The target is the fluoroacetyl-CoA-specific thioesterase-like domain-containing protein from Hyphomicrobiales.

Target sequence: MKDVPIGAKGSYAMLVGPQHLASQFKDAILPPVFATPMMVLAMENAALNAIREYLEPGESAVGTKVEVSHLAATPAGQWVRAEAEVVGSEGRHLAFRVAAFDETETIGTGTHERVVVDLERTGRRLEAKRREAREAKEARGATVVEAPAGPSGRP

Starting minibinder sequence: MKIKAKIDVELVYLDEDDPDNPRYKITAEGETDDGLKGTMILKVPPEEYNESLEEMIKFMIKNFLLN

The two are predicted to dock like this:
């Protein structure tokens, strides 16, 4: 991971369509308005765009905190723009200020945090944990009686 | 990846910013199998989600908690 400067900015814009409305989550007669999950998605994409050039090959950034308020409703047919700014960088931990706007007003604000991870290292650790759990289960359930089905002496 | 999550939902009022505008405050805390911890705190308009709150929460956990 390259050093991420405080004040690094990113943005993300989307046109609100039928697939972005709260009505996708409910069978109701309420007005079709831009869904909170889609606003959060836009804010996270803005944060990733702020740091994308500082990530090295094989690195990813995992969201560890989302703290946001959805302040105003937005109808379909408007553009929504999210903005993110890096406000903290310590080791692999990144903190952001995030905001979203429709064509009229601020519709959401909050904070976001991401941790830069090595996808290869994360994959190896996950595989190791799966192996450890399988071996512990075999030790409890079938002491010395089963033939191995694979390299680890499977259950 | 497997995520274990604890979820709290409460109704709050934003008196200083919007005193007549209640929100569902949804708090989720989660942890991966390899010990990475995450937090999600959302204040959402209750009228848009009253009948679909469970499905919205499931979507938020799947897509934004430790993702």
């Amino acid at each position: 991971m390259k050093d991420v400067p405080i004040g690094a900015k990113g943005s993300y814009a989307m046109l609100v369509g039928p697939q972005h409305l709260a009505s996708q989550f409910k069978d109701a007669i309420l007005p079709p308005v831009f869904a909170t999950p889609m606003m959060v998605l836009a804010m996270e994409n803005a944060a990733l765009n702020a740091i994308r050039e500082y990530l090295e090959p094989g690195e990813s950034a995992v969201g560890t905190k989302v703290e946001v308020s959805h302040l105003a409703a937005t109808p379909a047919g408007q553009w929504v723009r999210a903005e993110a700014e890096v406000v903290g960088s310590e080791g692999r931990h990144l903190a952001f200020r995030v905001a979203a706007f429709d064509e009229t007003e601020t519709i959401g604000t909050g904070t976001h945090e991401r941790v830069v991870v090595d996808l290869e290292r994360t994959g190896r650790r996950l595989e190791a944990k799966r192996r450890e759990a399988r071996e512990a289960k075999e030790a409890r359930g079938a002491t010395v009686v089963e033939a191995p089905a694979g390299p680890s002496g499977r259950p | 990846m497997k995520i274990k999550a604890k979820i709290d939902v409460e109704l709050v009022y934003l008196d200083e910013d919007d005193p007549d505008n209640p929100r569902y405050k949804i708090t989720a805390e989660g942890e991966t199998d390899d010990g990475l911890k995450g937090t999600m705190i959302l204040k959402v308009p209750p009228e848009e989600y009253n009948e679909s709150l469970e499905e919205m929460i499931k979507f938020m956990i799947k897509n934004f908690l430790l993702n």

All structures and binding effects reported here are computed predictions, not measurements.

## Mutant 1: K43Y

Lys43, in the binder's third strand, forms backbone-to-backbone hydrogen bonds with target Val68 and His70 and rests against Ser69. With K43Y, the binder is predicted to bind the target much as before. Tyrosine makes the same contacts, probably because pairing between backbones depends little on this side chain. The starting design remains the parent sequence.

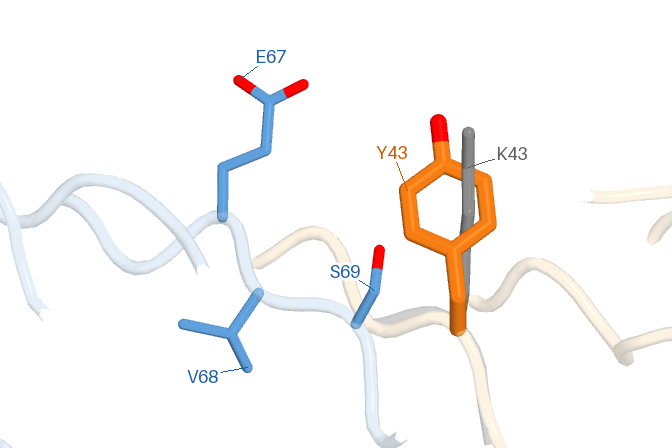
K43Y near target Glu67, Val68 and Ser69, with the old side chain in gray, the new one in orange and target residues in blue. Only one of the repeated predictions is pictured each time, with dashes for its possible hydrogen bonds; some don't hold up in repeat predictions, and the text doesn't count them.

## Mutant 2: F64M

Phe64, in the binder's helix, lies against target Pro37, Val40, Leu41 and Glu44. For F64M, the prediction is better binding.

Of these partners, Met64 keeps only Glu44. It now lies along the target strand from Gly63 to Val66 and forms a backbone hydrogen bond with Gly63. Elsewhere, binder Met40 gains contact with target Val66, and binder Met56 with target Phe25. A flexible, unbranched side chain may fit between the target's helix and strand more easily than a rigid ring. F64M joins the parent sequence.

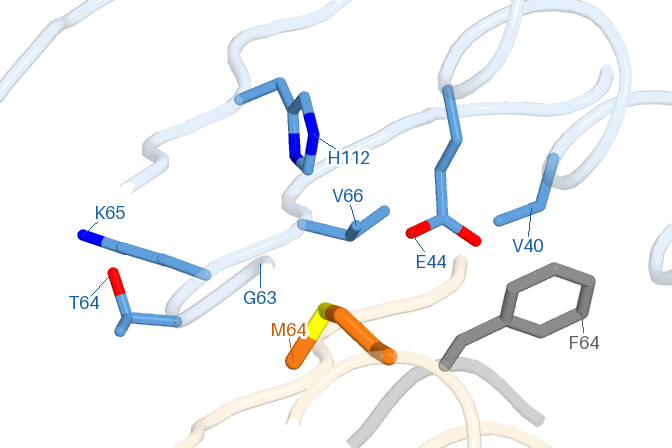
F64M among target Val40, Glu44, Gly63 to Val66 and His112.

## Mutant 3: K43Y

With Met64 in place, binder Lys43 still pairs with the backbone of target Val68 and His70 and touches Ser69. When introduced into this binder, K43Y has no appreciable effect on predicted binding. Tyr43 preserves those contacts, while binder Leu14 shifts from target Leu71 to Ser69, apparently an even exchange. The mutation is not kept.

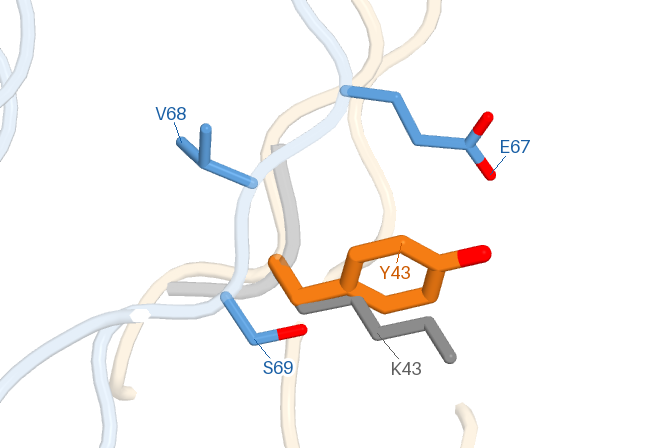
K43Y beside target Glu67, Val68 and Ser69.

## Mutant 4: L42G

Leu42, in the binder's third strand, only grazes target Val40, Val66 and Val68. In the L42G mutant, predicted recognition of the target is far poorer. No reliable bound arrangement emerges, so new contacts cannot be assigned. Glycine removes hydrophobic bulk and loosens the backbone, which may undermine the strand that pairs with the target. Leu42 stays.

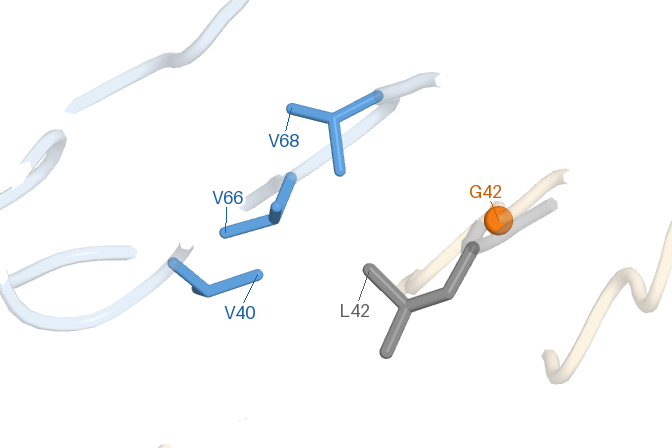
L42G with target Val40, Val66 and Val68.

## Mutant 5: N67Y

Asn67, the binder's last residue, hydrogen-bonds through its backbone to target Arg114. The N67Y mutant's computed affinity appears about the same as that of the parent sequence. Tyr67 keeps the bond, which needs no particular side chain, and its ring finds no additional partner. The parent sequence is unchanged.

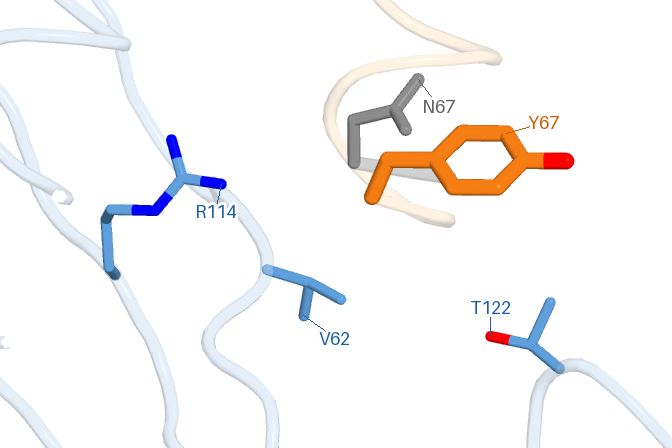
N67Y near target Val62, Arg114 and Thr122.

## Mutant 6: N50S

Asn50 sits in a binder loop and has no persistent contact with the target. There is reason to expect that N50S makes binding neither stronger nor weaker. Ser50 just brushes target Lys26, and exchanging small polar residues at the rim of the interface probably changes little. Asn50 is retained.

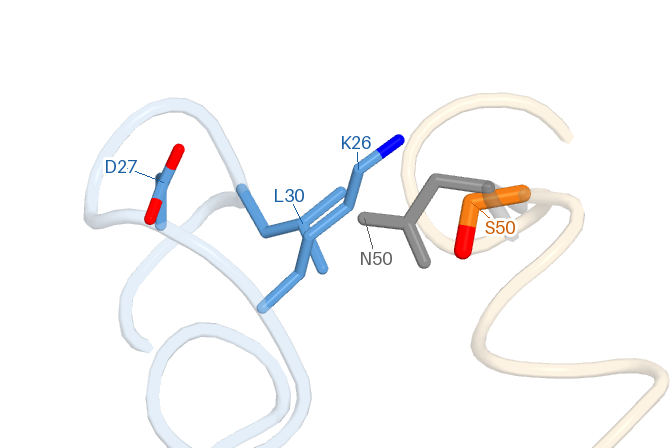
N50S near target Lys26, Asp27 and Leu30.

## Mutant 7: L65R

Leu65, near the end of the binder's helix, has only marginal contact with target Val62 and Gly63. With L65R, the binder is expected to bind far less avidly. Arg65 makes the same faint contacts, and binder Thr39 gains one with target Lys65, so the contacts do not explain the loss. Leucine may help seat the helix within the binder in a way that a charged residue cannot. The mutation is discarded.

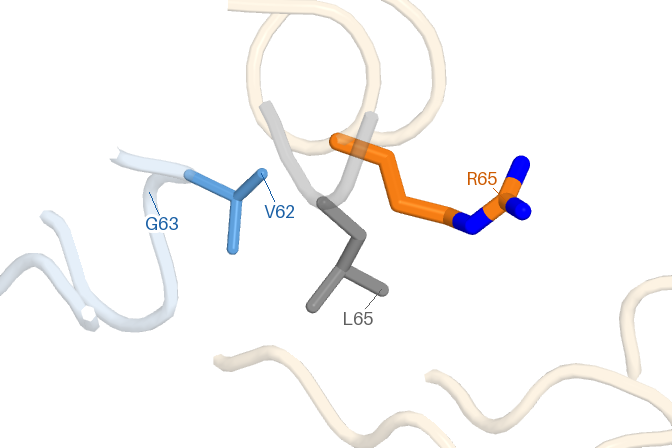
L65R beside target Val62 and Gly63.

## Mutant 8: R23A

Arg23, in the binder's second strand, hydrogen-bonds to the backbone of target His70 and Leu71. The computed verdict on R23A is worse binding. Ala23 makes no lasting contact with the target, and binder Glu48 loses its contacts with target Ala35 and Thr36. Alanine lacks arginine's reach and side-chain hydrogen-bond donors, which likely secure this end of the interface. Arg23 stays.

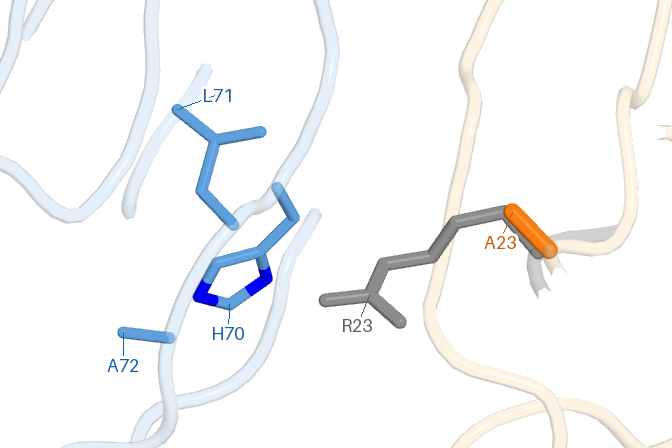
R23A with target His70, Leu71 and Ala72.

## Mutant 9: L66V

In the parent sequence, binder Leu66 ends the helix and only skims target Val62. Introducing L66V has essentially no effect on modelled binding. Valine skims the same residue, suggesting that the interface gains little from leucine's extra length here. The mutation is not carried forward.

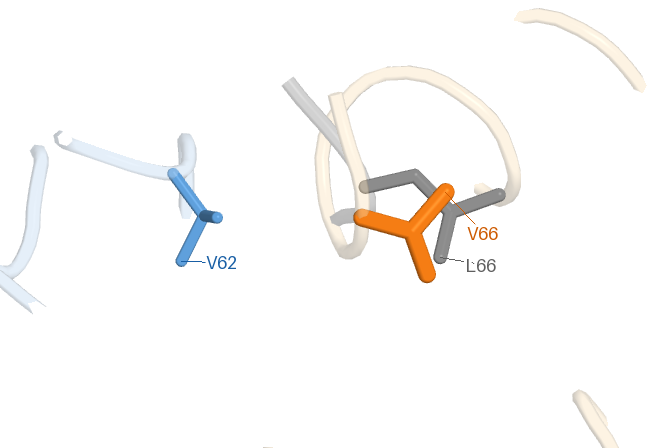
L66V beside target Val62.

## Mutant 10: L65P

Binder Leu65 lightly touches target Val62 and Gly63 from the helix. In the L65P mutant, recognition of the target is predicted to be much poorer.

Pro65 retains those light contacts. Binder Met40 loses target Val66, while binder Thr39 gains target Lys65 and binder Ser52 hydrogen-bonds to the backbone of target Phe25. Proline may distort the helix, but arginine also fares badly, so losing leucine itself could be the shared cause. Leu65 is retained.

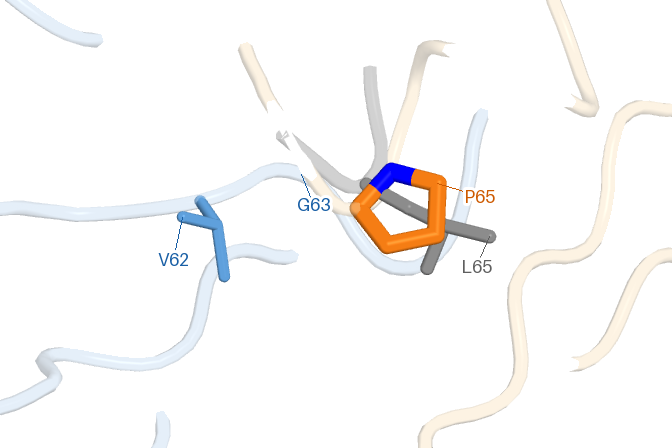
L65P with target Val62 and Gly63.

## Mutant 11: M64T

Binder Met64 contacts target Glu44 and the strand from Gly63 to Val66, with a backbone hydrogen bond to Gly63. The M64T mutant's predicted affinity is far lower than that of the parent sequence.

Thr64 touches only target Leu41, and binder Met40 loses target Val66, although binder Ser52 gains a hydrogen bond to the backbone of target Phe25. Short, β-branched threonine probably cannot span the space that methionine fills, and it is also less suited to a helix. Met64 stays.

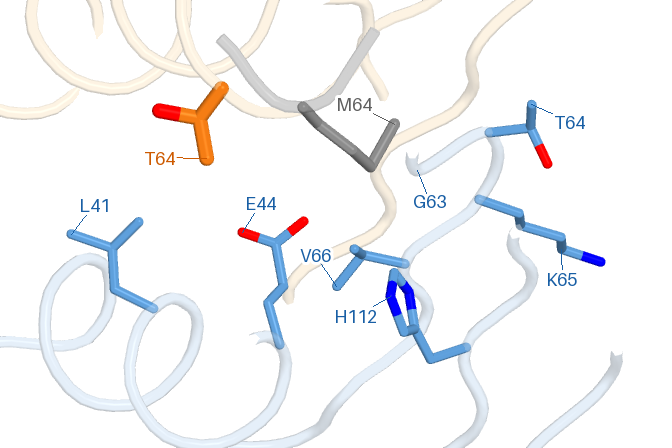
M64T among target Leu41, Glu44, Gly63 to Val66 and His112.

## Mutant 12: T39Q

Thr39, in the binder's third strand, pairs through its backbone with target Thr64 and Val66. T39Q is expected to make binding neither stronger nor weaker. Gln39 forms the same hydrogen bonds, so, as at binder position 43, the main chain appears to do the work. The parent sequence keeps Thr39.

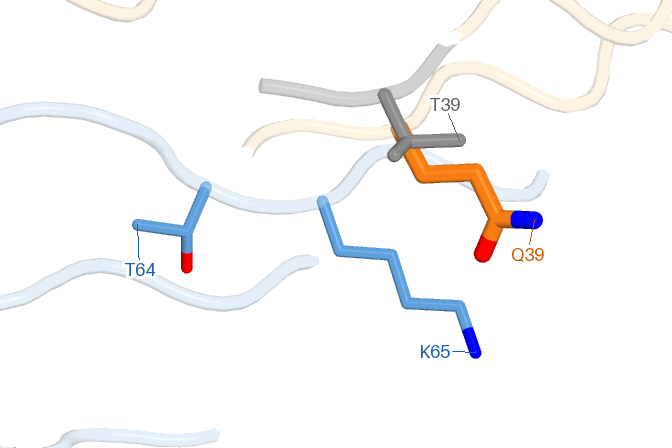
T39Q beside target Thr64 and Lys65.

## Mutant 13: D34Y

Asp34, in a binder loop, makes glancing contact with target Arg125. With D34Y, the modelled binder may well bind just as before. Tyr34 lies against target Thr122 and Leu126, but these peripheral contacts may merely compensate for removing a negative charge near target arginines. The mutation is not adopted.

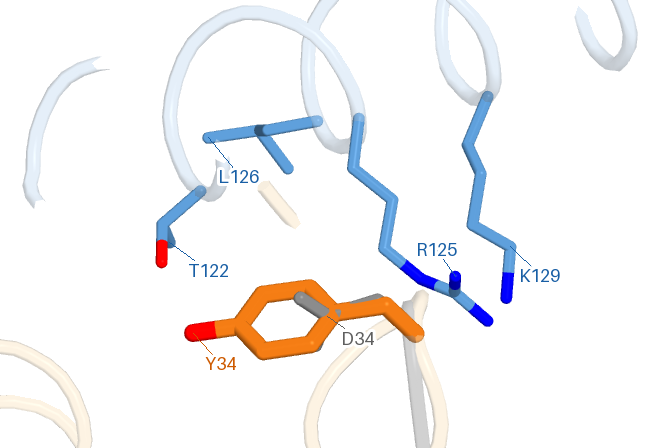
D34Y near target Thr122, Arg125, Leu126 and Lys129.

## Mutant 14: L42R

Binder Leu42 lies just within reach of target Val40, Val66 and Val68. For L42R, the prediction is far worse binding. As with glycine, the binder cannot be placed on the target with any certainty. A charge would be poorly accommodated among these valines, and the two mutants together suggest a need for hydrophobic bulk here. Leu42 is retained.

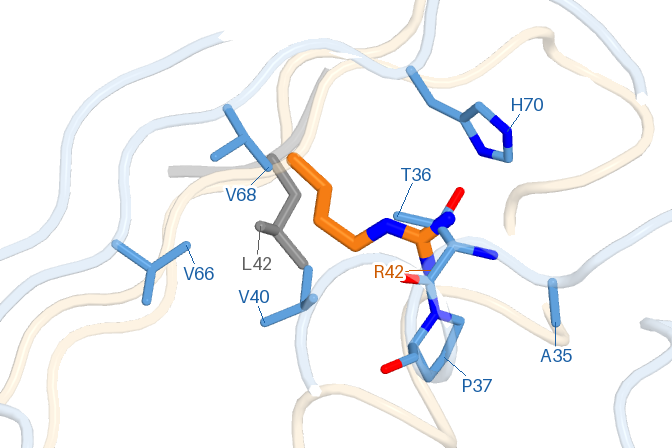
L42R, overlaid on the pose of the parent sequence, near target Ala35 to Pro37, Val40, Val66, Val68 and His70.

## Mutant 15: L65Y

Binder Leu65 makes only slight contact with target Val62 and Gly63. When introduced into this binder, L65Y severely impairs predicted binding. Tyr65 keeps the slight contacts, while neighboring Met64 loses target Lys65, a small change for so large an effect. Charged, cyclic and aromatic replacements all fare badly, pointing to a structural role for leucine, perhaps in positioning Met64. The mutation is discarded.

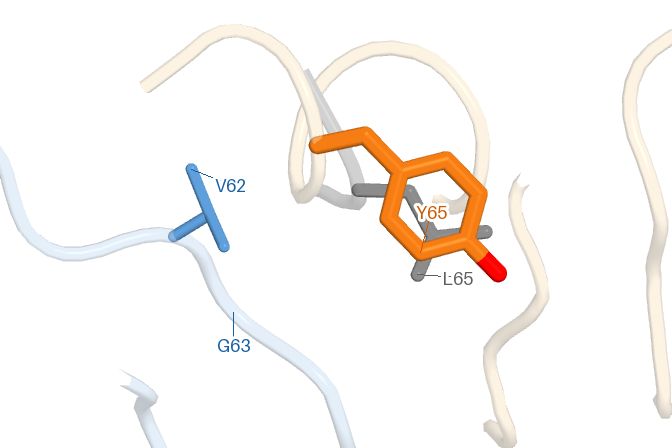
L65Y near target Val62 and Gly63.

## Mutant 16: K43A

Binder Lys43 touches target Ser69 between its backbone bonds to Val68 and His70. In the K43A mutant, predicted recognition of the target is intact. Ala43 maintains all of these contacts, and binder Ser52 gains a hydrogen bond to target Asp27. Lysine's length and charge thus seem dispensable, but with no gain, the parent sequence is unchanged.

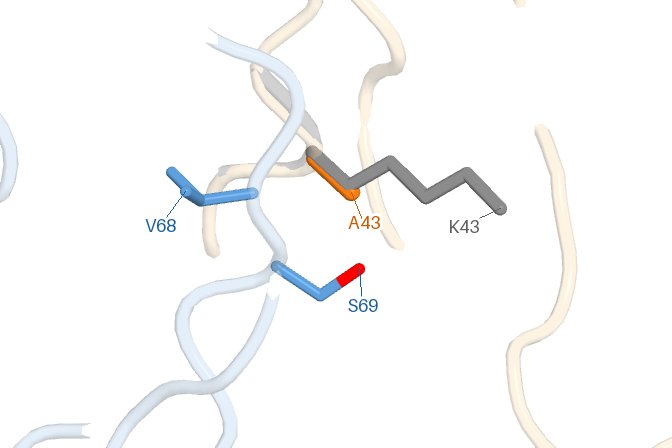
K43A beside target Val68 and Ser69.

## Mutant 17: P45F

Pro45, in the loop after the binder's third strand, rests against target His70. The P45F mutant's computed affinity is higher than that of the parent sequence.

Phe45 keeps the His70 contact and extends to target Ala72 and Ala73, although binder Glu48 loses target Ala35. The aromatic ring likely covers nonpolar surface on the target loop that proline cannot reach. P45F joins F64M in the parent sequence.

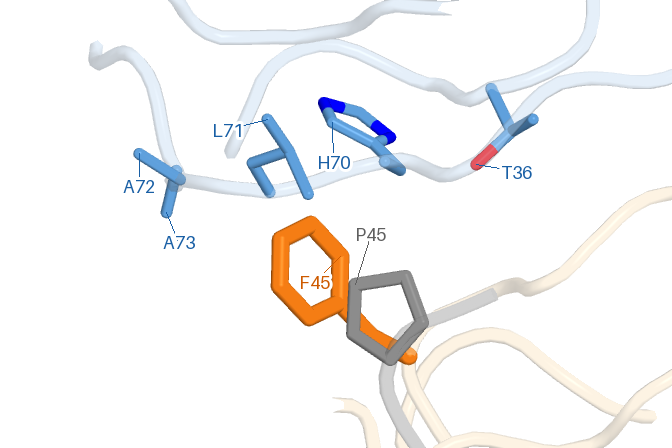
P45F with target Thr36 and His70 to Ala73.

## Mutant 18: K43Y

With Phe45 nearby, binder Lys43 retains its backbone bonds to target Val68 and His70 and its contact with Ser69. The expectation is that K43Y neither strengthens nor weakens binding. Tyr43 reproduces these contacts, while binder Leu14 loses target Leu71. The preserved strand pairing again offers the likeliest explanation, and Lys43 stays.

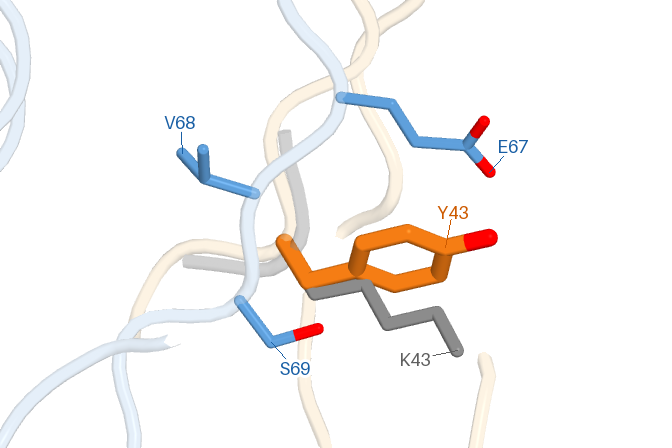
K43Y alongside target Glu67, Val68 and Ser69.

## Mutant 19: M56K

Met56, in the binder's helix, lies against target Pro37. With M56K, the binder is predicted to bind about as avidly as before. Lys56 also contacts Pro37, plausibly through its hydrocarbon stem while its charged tip remains in solvent. The mutation is not kept.

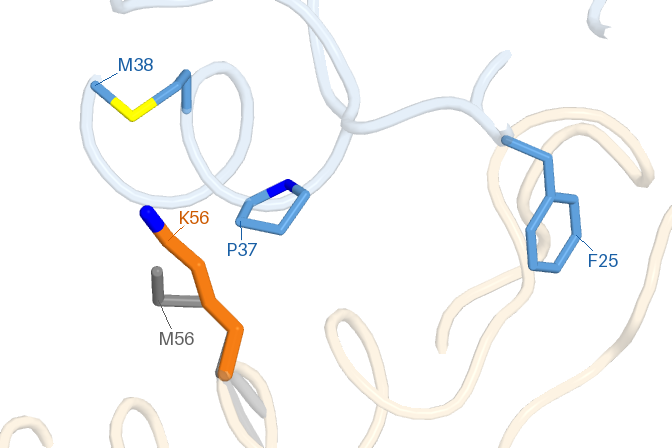
M56K near target Phe25, Pro37 and Met38.

## Final design and target preferences

The best design carries F64M and P45F and is predicted to bind far better than the starting design, with a confidently modelled interface.

Final sequence: MKIKAKIDVELVYLDEDDPDNPRYKITAEGETDDGLKGTMILKVFPEEYNESLEEMIKFMIKNMLLN

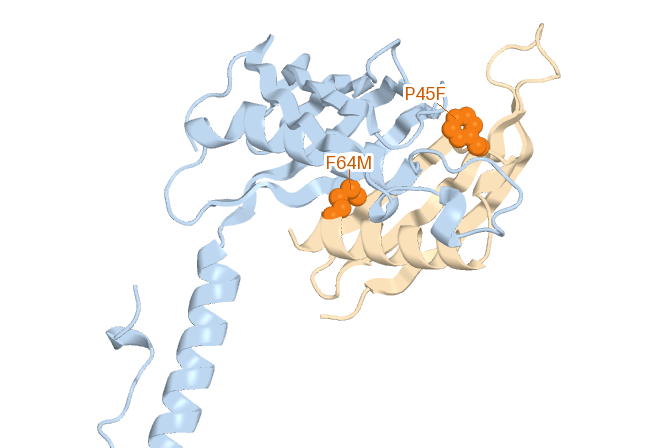
The final complex, with the target in pale blue, the binder in pale orange and the side chains changed by F64M and P45F as orange spheres.

The predictions favor a binder strand that pairs with the target from Thr64 to His70 through the backbones of binder residues 39, 41 and 43. Side chains matter little where tested: position 39 accepts threonine or glutamine, and position 43 accepts lysine, tyrosine or alanine.

The predicted gains lie at the two ends of this pairing. Binder position 64 favors long, flexible methionine against target Gly63 to Lys65, and position 45 favors an aromatic ring over target His70, Ala72 and Ala73. A long hydrogen-bond donor, arginine, is favored at binder position 23 to reach the backbone of target His70 and Leu71. The binder's helix also covers target Pro37 and Val40, with either methionine or lysine serving at position 56.

The predictions disfavor alanine at binder position 23, threonine at 64 and every tested replacement of Leu42 or Leu65. Both leucines appear to supply aliphatic support, so sparse contact with the target does not mean that a residue is free to change. The mutations tested at peripheral binder positions 34, 50, 66 and 67 are tolerated but bring no predicted benefit.